Shaping a minibinder for a Fibrobacter exonuclease

A phenylalanine stands out from a short helix on the target, an exonuclease of the DNA polymerase III epsilon subunit family from Fibrobacter. Proline, valine and leucine join it in a greasy patch, next to a pocket lined with acidic side chains.

The target sequence is: MLKFAVVDLETTGGHGEDNRIMEIGIALMDGSEIVETYHALVDPGKPITPFVRELTGITDEMVSGQPQFGVIAEHVAALLQDRIFVAHNVQFDCKYMTAELKRCCIKFNPARLCTVKLSRRVFPGQPSYSLHKLTESLGLPDFNHHRALDDTLAAAAILRSALEKVGEAGVMKNVVNISVAKKQAFNK

The starting binder, a helical protein of 64 residues, is: MVTEKFIEAMVEGLGKPEEEREEEIRYAAKYLTAEELKEIVSVATKRKGIDYRDKAFALIDKLN

A model of the two together, with the target as the first chain:
């Protein structure tokens, strides 16, 4: 049985060191079943760019006074441990999670699974592969506007639908850094 | 929905290093369609007076 951590991050905008996490949604999946969810607002210590503010509706006031990432880092790392890291456009979310954990001296190099690439292979011919347009065209549940957690649950629904169509072996074809994922699957 | 606030925010962002501009486009592509994002970029680059539209469109098409 494969184990996943489906993650959605909202970040302040910018590039590299300036692009800091401000909201986290996580859904832990054992096979196709969600077994735990996690949501946090994070004080990023950097201003939110105007474009991201318009895109997300998250304001500096909403994140001021929330814990900084370092306060939750060990808990987040524990949730992600020994799981395939899953996100819609996973390179983005994994990059910024890795960067935040590294600032806290926590190494993070997971097996990764991109729900965009997975969906292009398993569900070809969709009008758009943006997160909510994809869930709409696939007839999956539409979740409400708790931004990161709702987007996490949308990505989890895509993964569940792909698991139903092609099974765990079929989904494994899209997992990057496979040695970690095979170790988890075969050692359990 | 493309709004004037989105366009103004993109115009401000076009004054930043190209790598920062590209990361914001990558972020937005999760939520916005290619058509929406191209509309924002097209209006903003024209308003700012910079030659970035074709490069941004190529990036947007790759993200789909």
């Amino acid at each position: 049985m494969l184990k996943f951590a489906v993650v959605d991050l909202e970040t302040t905008g910018g590039h590299g060191e300036d692009n800091r996490i401000m909201e986290i949604g996580i859904a832990l999946m054992d096979g196709s079943e969600i077994v735990e969810t996690y949501h946090a607002l994070v004080d990023p210590g950097k201003p939110i760019t105007p474009f991201v503010r318009e895109l997300t509706g998250i304001t500096d006031e909403m994140v001021s006074g929330q814990p900084q990432f370092g306060v939750i880092a060990e808990h987040v790392a524990a949730l992600l441990q020994d799981r395939i890291f899953v996100a819609h456009n996973v390179q983005f979310d994994c990059k910024y999670m890795t960067a935040e954990l590294k600032r806290c001296c926590i190494k993070f190099n997971p097996a990764r699974l991109c729900t965009v690439k997975l969906s292009r292979r398993v569900f070809p011919g969709q009008p758009s592969y943006s997160l909510h347009k994809l869930t709409e065209s696939l007839g999956l549940p539409d979740f409400n506007h708790h931004r990161a957690l709702d987007d996490t649950l949308a990505a989890a629904a895509i993964l569940r639908s792909a698991l139903e169509k092609v099974g765990e072996a079929g989904v494994m074809k899209n997992v990057v850094n496979i040695s970690v994922a095979k170790k988890q699957a075969f050692n359990k | 929905m493309v709004t004037e606030k989105f366009i103004e925010a993109m115009v401000e962002g076009l004054g930043k290093p190209e790598e920062e501009r590209e990361e914001e486009i990558r972020y937005a592509a999760k939520y916005l369609t290619a058509e929406e994002l191209k509309e924002i970029v097209s209006v903003a680059t024209k308003r700012k007076g910079i030659d970035y539209r074709d490069k941004a469109f190529a990036l947007i098409d790759k993200l789909n």

That phenylalanine is the target's Phe51. The binder's first helix lies against it, while the second runs past it toward the target's acidic Asp8, Glu10, Asp93 and Asp151. Every structure here is a computer model, and every effect on binding is predicted rather than measured. Each design is made from the current lead, the best so far, beginning with the starting binder.

What happens when the binder changes Phe6 to Met and Thr33 to Ser? Computed binding stays about the same, so neither is kept. In the first helix, Phe6 rests on the target's Phe51, Glu54 and Leu55, whereas Met reaches only Phe51. In a loop, Ser33 keeps just a trace of threonine's contact with the target's Lys133. The binder also shifts, and gains along its second helix may offset losses along its first.

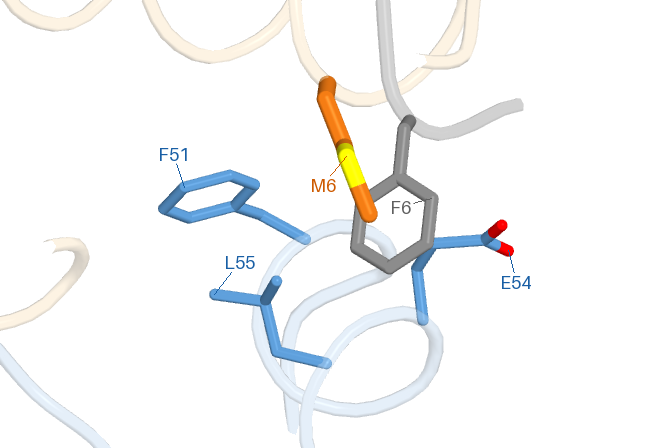
Phe6 to Met, with the old side chain in gray, the new one in orange, and the target's Phe51, Glu54 and Leu55 in blue. Throughout, dashed lines are the polar contacts of just the one model drawn; some don't hold up in repeat predictions, and the text doesn't count them.

How does Tyr27 to Gln, in the binder's second helix, fare? It is predicted to be very harmful. Tyrosine lies against the target's Val52, Leu55 and Phe92 and hydrogen bonds to Glu10 and the backbone of Thr11. The variant cannot be placed reliably, but polar glutamine is probably a poor match for those greasy neighbours.

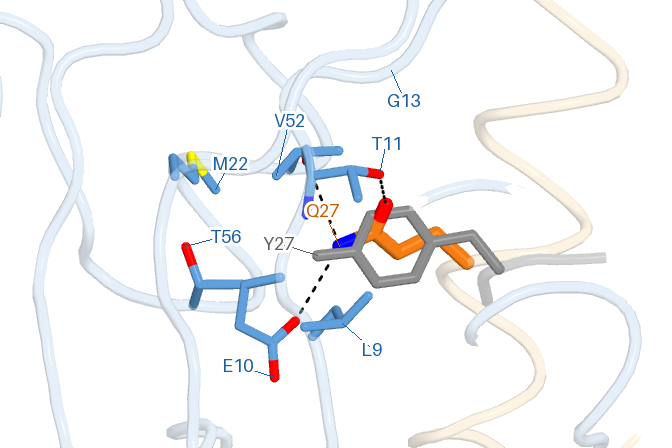
Tyr27 to Gln, near the target's Glu10, Thr11 and Val52.

What about Ala9 to Thr with Glu12 to Tyr, both in the binder's first helix? The modelled interaction gets weaker. Ala9 sits against the target's Pro50 and Phe51, and Glu12 touches Pro50. Larger side chains may crowd this close approach, though the new arrangement is uncertain and either substitution could be responsible.

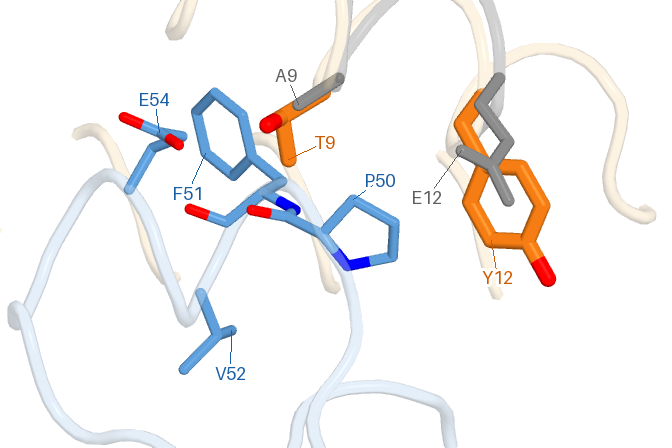
Ala9 to Thr and Glu12 to Tyr, laid onto the earlier design's pose beside the target's Pro50, Phe51, Val52 and Glu54.

What comes of changing the binder's Phe6 to Tyr and Ile40 to Leu? Computed binding goes down. Tyrosine adds a hydroxyl to a ring that rests on the target's Phe51, Glu54 and Leu55, while Ile40, in the binder's third helix, has no consistent target contact. Without a dependable model of the variant, the cause stays open.

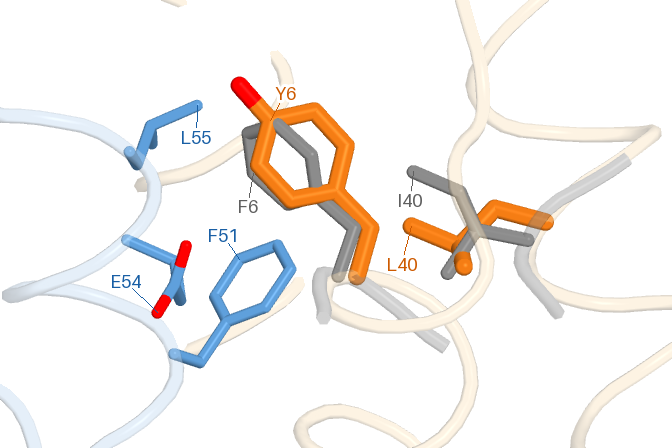
Phe6 to Tyr and Ile40 to Leu, with the target's Phe51, Glu54 and Leu55.

How does the binder respond to Tyr31 to Lys with Thr33 to Ser? It is predicted to bind more tightly, and this design becomes the current lead. Tyr31, at the end of the second helix, hydrogen bonds to the target's Glu10 and Asp151. Lysine forms salt bridges with both and with Asp8, still touching Leu55. Ser33, like threonine, contacts the target's Lys133. A positive charge among acids is the likely benefit, although the pair does not isolate it.

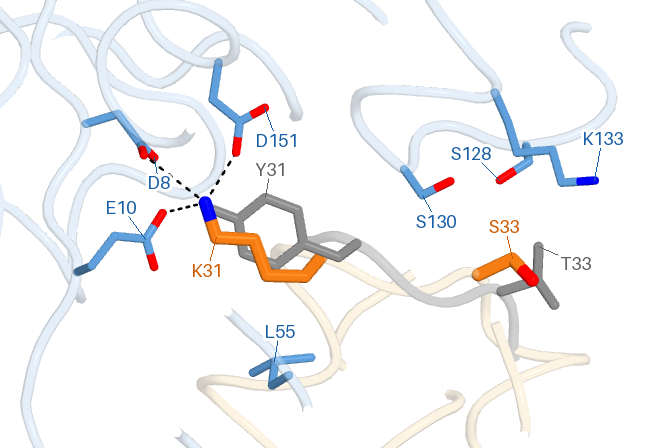
Tyr31 to Lys and Thr33 to Ser, with the target's Asp8, Glu10, Leu55, Lys133 and Asp151.

Where do Ala28 to Ile and Ser33 to His take the binder? Computed binding falls steeply. Ala28, in the second helix, nestles against the target's Phe51 and Leu55, and Ser33 meets its Lys133. Branched isoleucine may fit badly, or histidine may disturb the loop contact, but no trustworthy placement emerges to tell these apart.

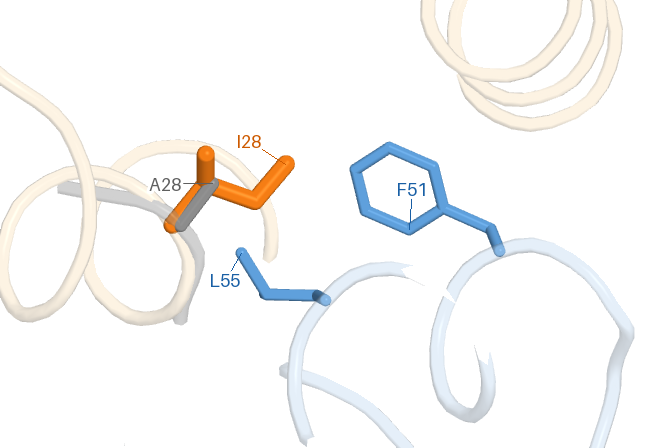
Ala28 to Ile, beside the target's Phe51 and Leu55.

What if the binder's Tyr27 to Gln comes paired with Lys62 to Arg? This design is predicted to bind far more weakly, and its position on the target is unresolved. Lys62, in the fourth helix, makes no lasting target contact. Suspicion falls on glutamine, which by itself was already predicted to be very harmful where tyrosine meets the target's Val52, Leu55 and Phe92.

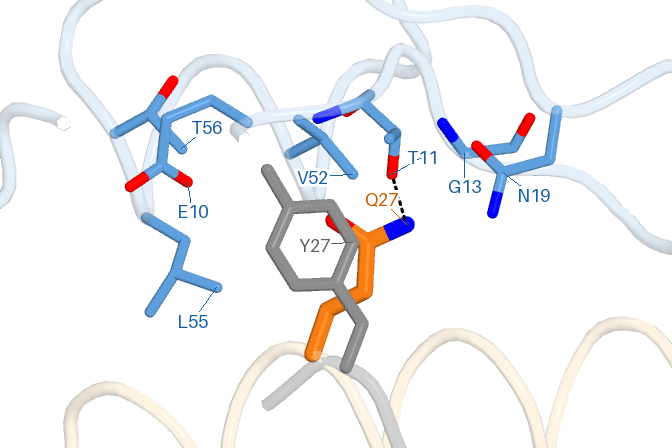
Tyr27 to Gln, with the target's Glu10, Thr11, Val52 and Leu55.

What is the effect of Ala9 to Arg together with Tyr27 to Phe in the binder? The pair is predicted to impair binding severely. Phenylalanine keeps the ring but lacks the hydroxyl that bonds to the target's Glu10 and Thr11. Arginine puts a long, charged chain where a methyl group met the target's Pro50 and Phe51. The new contacts are unknown, so this does not show that the hydroxyl is needed.

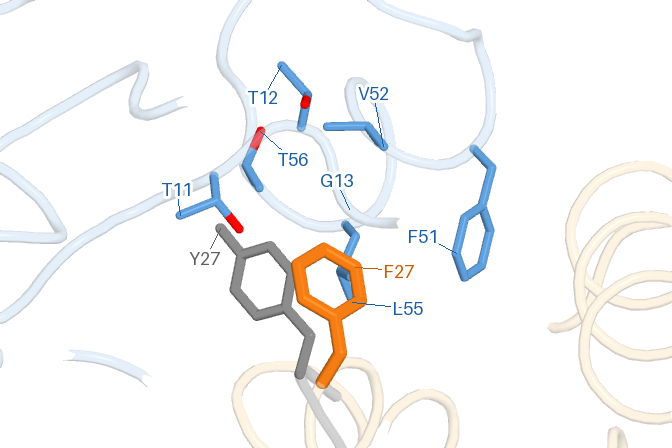
Tyr27 to Phe, near the target's Thr11, Phe51, Val52 and Leu55.

How about Lys30 to Asp in the binder's second helix? The modelled interaction gets much weaker. In the current lead, Lys30 forms a salt bridge with the target's Asp93, hydrogen bonds to the backbone of His88 and leans on Phe92. The variant has no convincing fit, plausibly because aspartate brings a negative charge to an already acidic pocket.

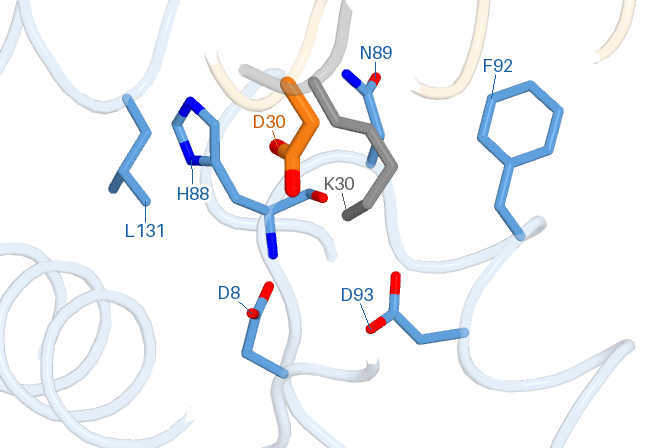
Lys30 to Asp, among the target's Asp8, His88, Phe92 and Asp93.

What do Lys30 to Leu and Leu63 to Gln do for the binder? Together they are predicted to be harmful. Leu30 touches the target's Asn89 and Phe92 but cannot form the salt bridge, and the binder's Glu23 loses its bonds to the target's Lys95 and Tyr96. Position 63, in the fourth helix, only grazes the target before and after. As with aspartate, the missing positive charge is a reasonable explanation.

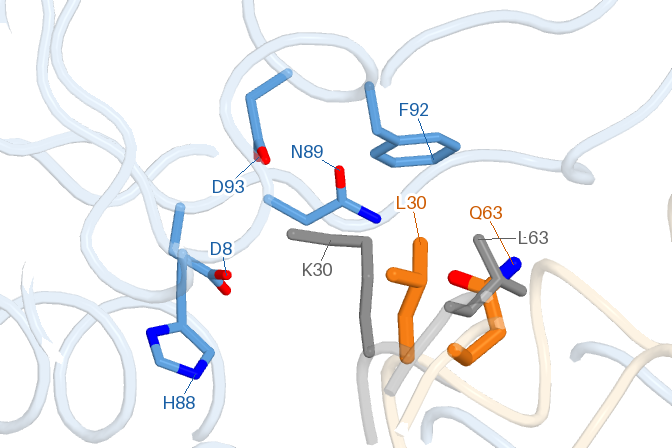
Lys30 to Leu and Leu63 to Gln, with the target's Asp8, His88, Asn89, Phe92 and Asp93.

What follows from the binder's Ala9 to Met alone? Computed binding drops sharply. The variant's contacts cannot be established, but alanine's close fit against the target's Pro50 and Phe51 suggests there is little spare room. That reading also fits the designs carrying threonine or arginine here.

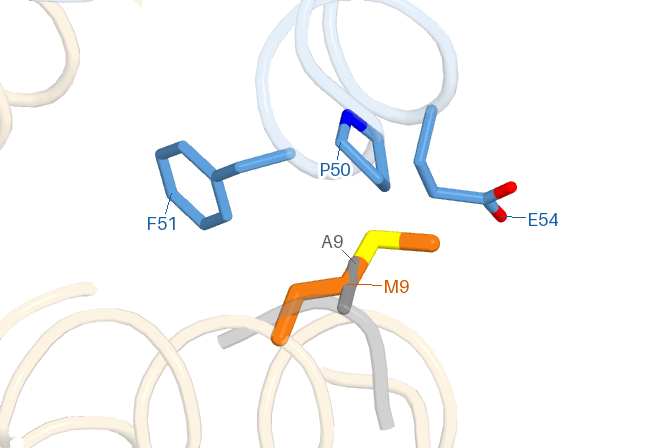
Ala9 to Met, beside the target's Pro50, Phe51 and Glu54.

And the binder's Ala28 to Met? This substitution is predicted to be harmless but no real help, so alanine stays. Methionine keeps contact with the target's Phe51 and gives up Leu55. The binder's Thr3 gains a hydrogen bond to the target's Glu54, while its Met10 and Glu24 lose touch with the target's Phe51. These changes appear to cancel.

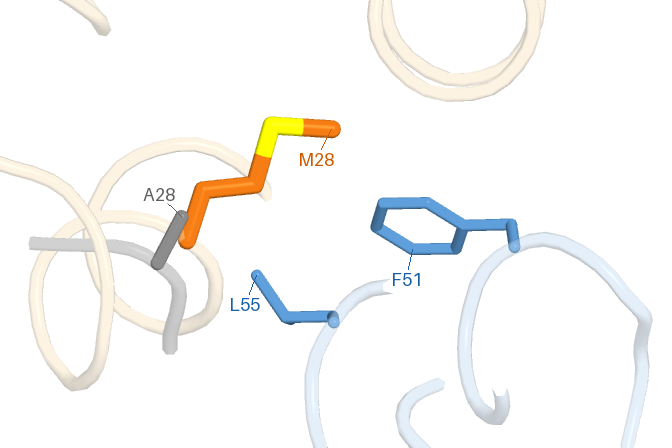
Ala28 to Met, with the target's Phe51 and Leu55.

How does Glu12 to Phe play out in the binder's first helix? The design is predicted to bind more weakly. Glutamate only brushes the target's Pro50 in the current lead, whereas phenylalanine settles against it. The contacts do not explain the loss, a reminder that extra packing need not help.

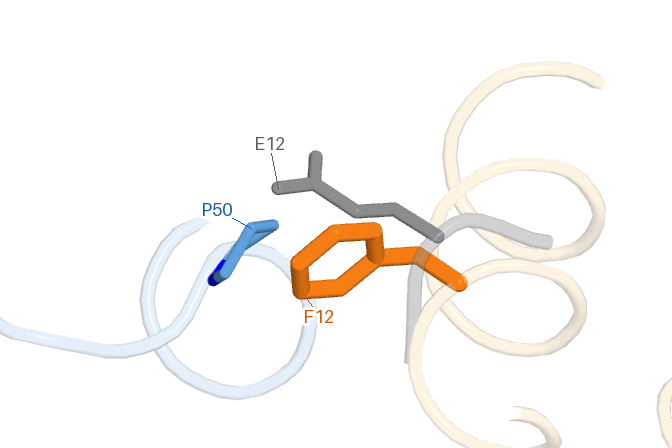
Glu12 to Phe, next to the target's Pro50.

What happens with the binder's Tyr27 to Ser and Asn64 to Gln? The modelled interaction weakens greatly, leaving no clear bound arrangement. Asn64, the binder's last residue, bonds to the target's Arg120 through its backbone, which glutamine could also do. The likelier problem is small, polar serine leaving the target's Val52, Leu55 and Phe92 uncovered.

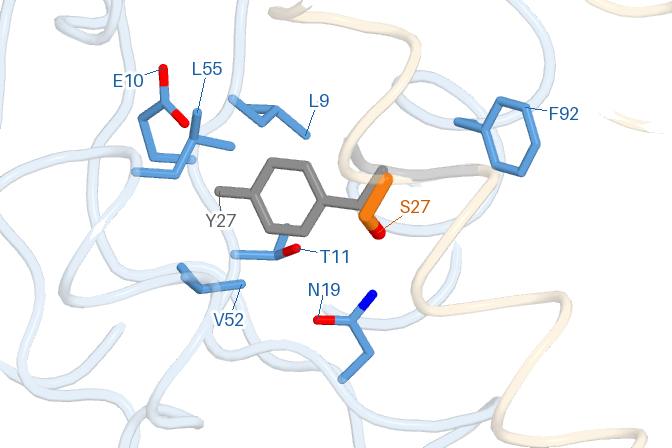
Tyr27 to Ser, among the target's Glu10, Thr11, Val52, Leu55 and Phe92.

What does the binder's Phe6 to Met do as a single substitution? It is predicted to improve binding greatly, and joins Lys31 and Ser33 in the current lead. Methionine touches only the target's Glu54, where phenylalanine also reached Phe51 and Leu55, so the contacts offer no clear reason. The earlier Met6 design, which left computed binding level, differs only in having Tyr31. A substitution's effect can evidently depend on the rest of the binder.

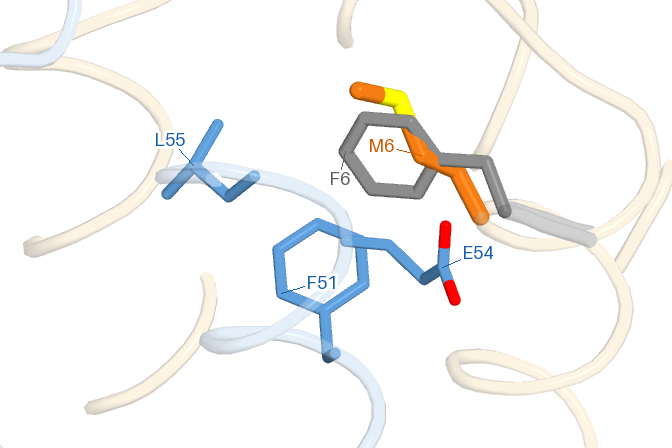
Phe6 to Met, beside the target's Phe51, Glu54 and Leu55.

How does the binder fare with Tyr27 to Ile? Computed binding goes up, and isoleucine is carried forward. It gives up tyrosine's hydrogen bonds to the target's Glu10 and Thr11 but still presses on Val52 and Phe92. Nearby, the binder's Glu24 gains a hydrogen bond to the target's Thr49, while its Glu23 loses the salt bridge to the target's Lys95. Set beside glutamine and serine, this suggests that hydrophobic packing matters more here than hydrogen bonding. The Phe27 design may have suffered mainly from its Arg9.

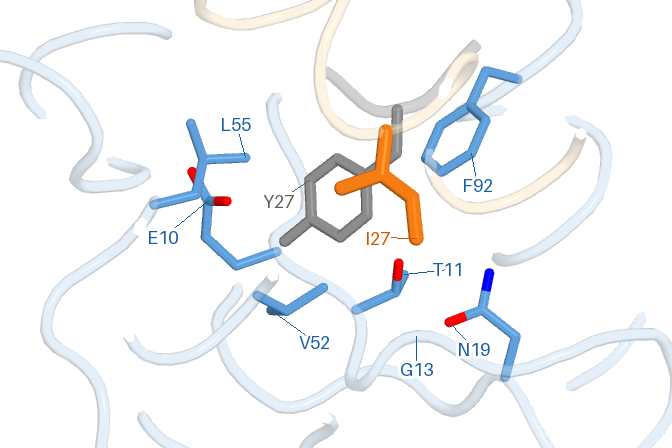
Tyr27 to Ile, with the target's Glu10, Thr11, Val52, Leu55 and Phe92.

What about Gly13 to Leu with Asn64 to Gln in the binder? The pair is predicted to be helpful, and both are kept. Gly13, in the first helix, has no regular target contact, whereas leucine reaches the target's Phe51. Gln64 retains the backbone hydrogen bond to the target's Arg120 and adds a bond to the backbone of Ser130. The binder's Glu24 also gains a hydrogen bond to the backbone of the target's Gly14. Either substitution, or both, could supply the benefit.

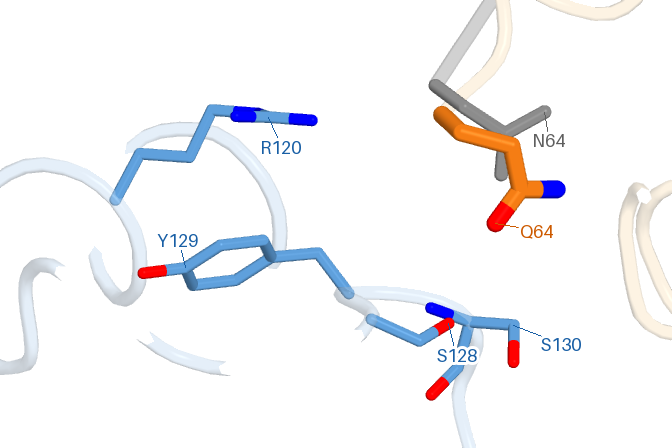
Asn64 to Gln, near the target's Arg120, Ser128, Tyr129 and Ser130.

This design is the best of the series, predicted to bind far more tightly than the start. It carries Phe6 to Met, Gly13 to Leu, Tyr27 to Ile, Tyr31 to Lys, Thr33 to Ser and Asn64 to Gln, and its interface is modelled with confidence.

Its sequence is: MVTEKMIEAMVELLGKPEEEREEEIRIAAKKLSAEELKEIVSVATKRKGIDYRDKAFALIDKLQ

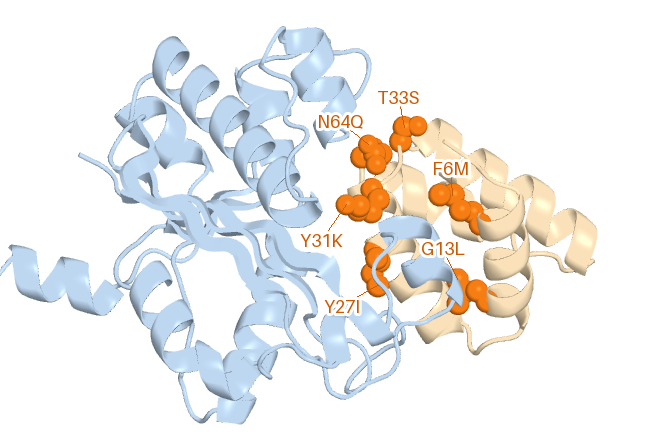
The whole final complex, with the target in pale blue, the binder in pale orange and the side chains that differ from the start as orange spheres.

Against this target, the predictions favor well-fitted hydrophobic side chains around its Phe51, Val52, Leu55 and Phe92. The binder supplies them with Ala9, Met10, Leu13, Ile27 and Ala28. Position 9 does best small, position 27 prefers isoleucine to tyrosine, and position 28 tolerates methionine without gain. With Lys31 present, methionine is strongly favored over phenylalanine at binder position 6, beside the target's Glu54.

At the acidic pocket, the predictions favor lysine at binder positions 30 and 31, pairing with the target's Asp8, Glu10, Asp93 and Asp151. Hydrogen bonds from the binder's Glu23, Glu24 and Gln64 round out the modelled interface. The binder choices to avoid are bulk at position 9, aromatic rings at 12, glutamine or serine at 27, and removing or, above all, reversing the positive charge at 30.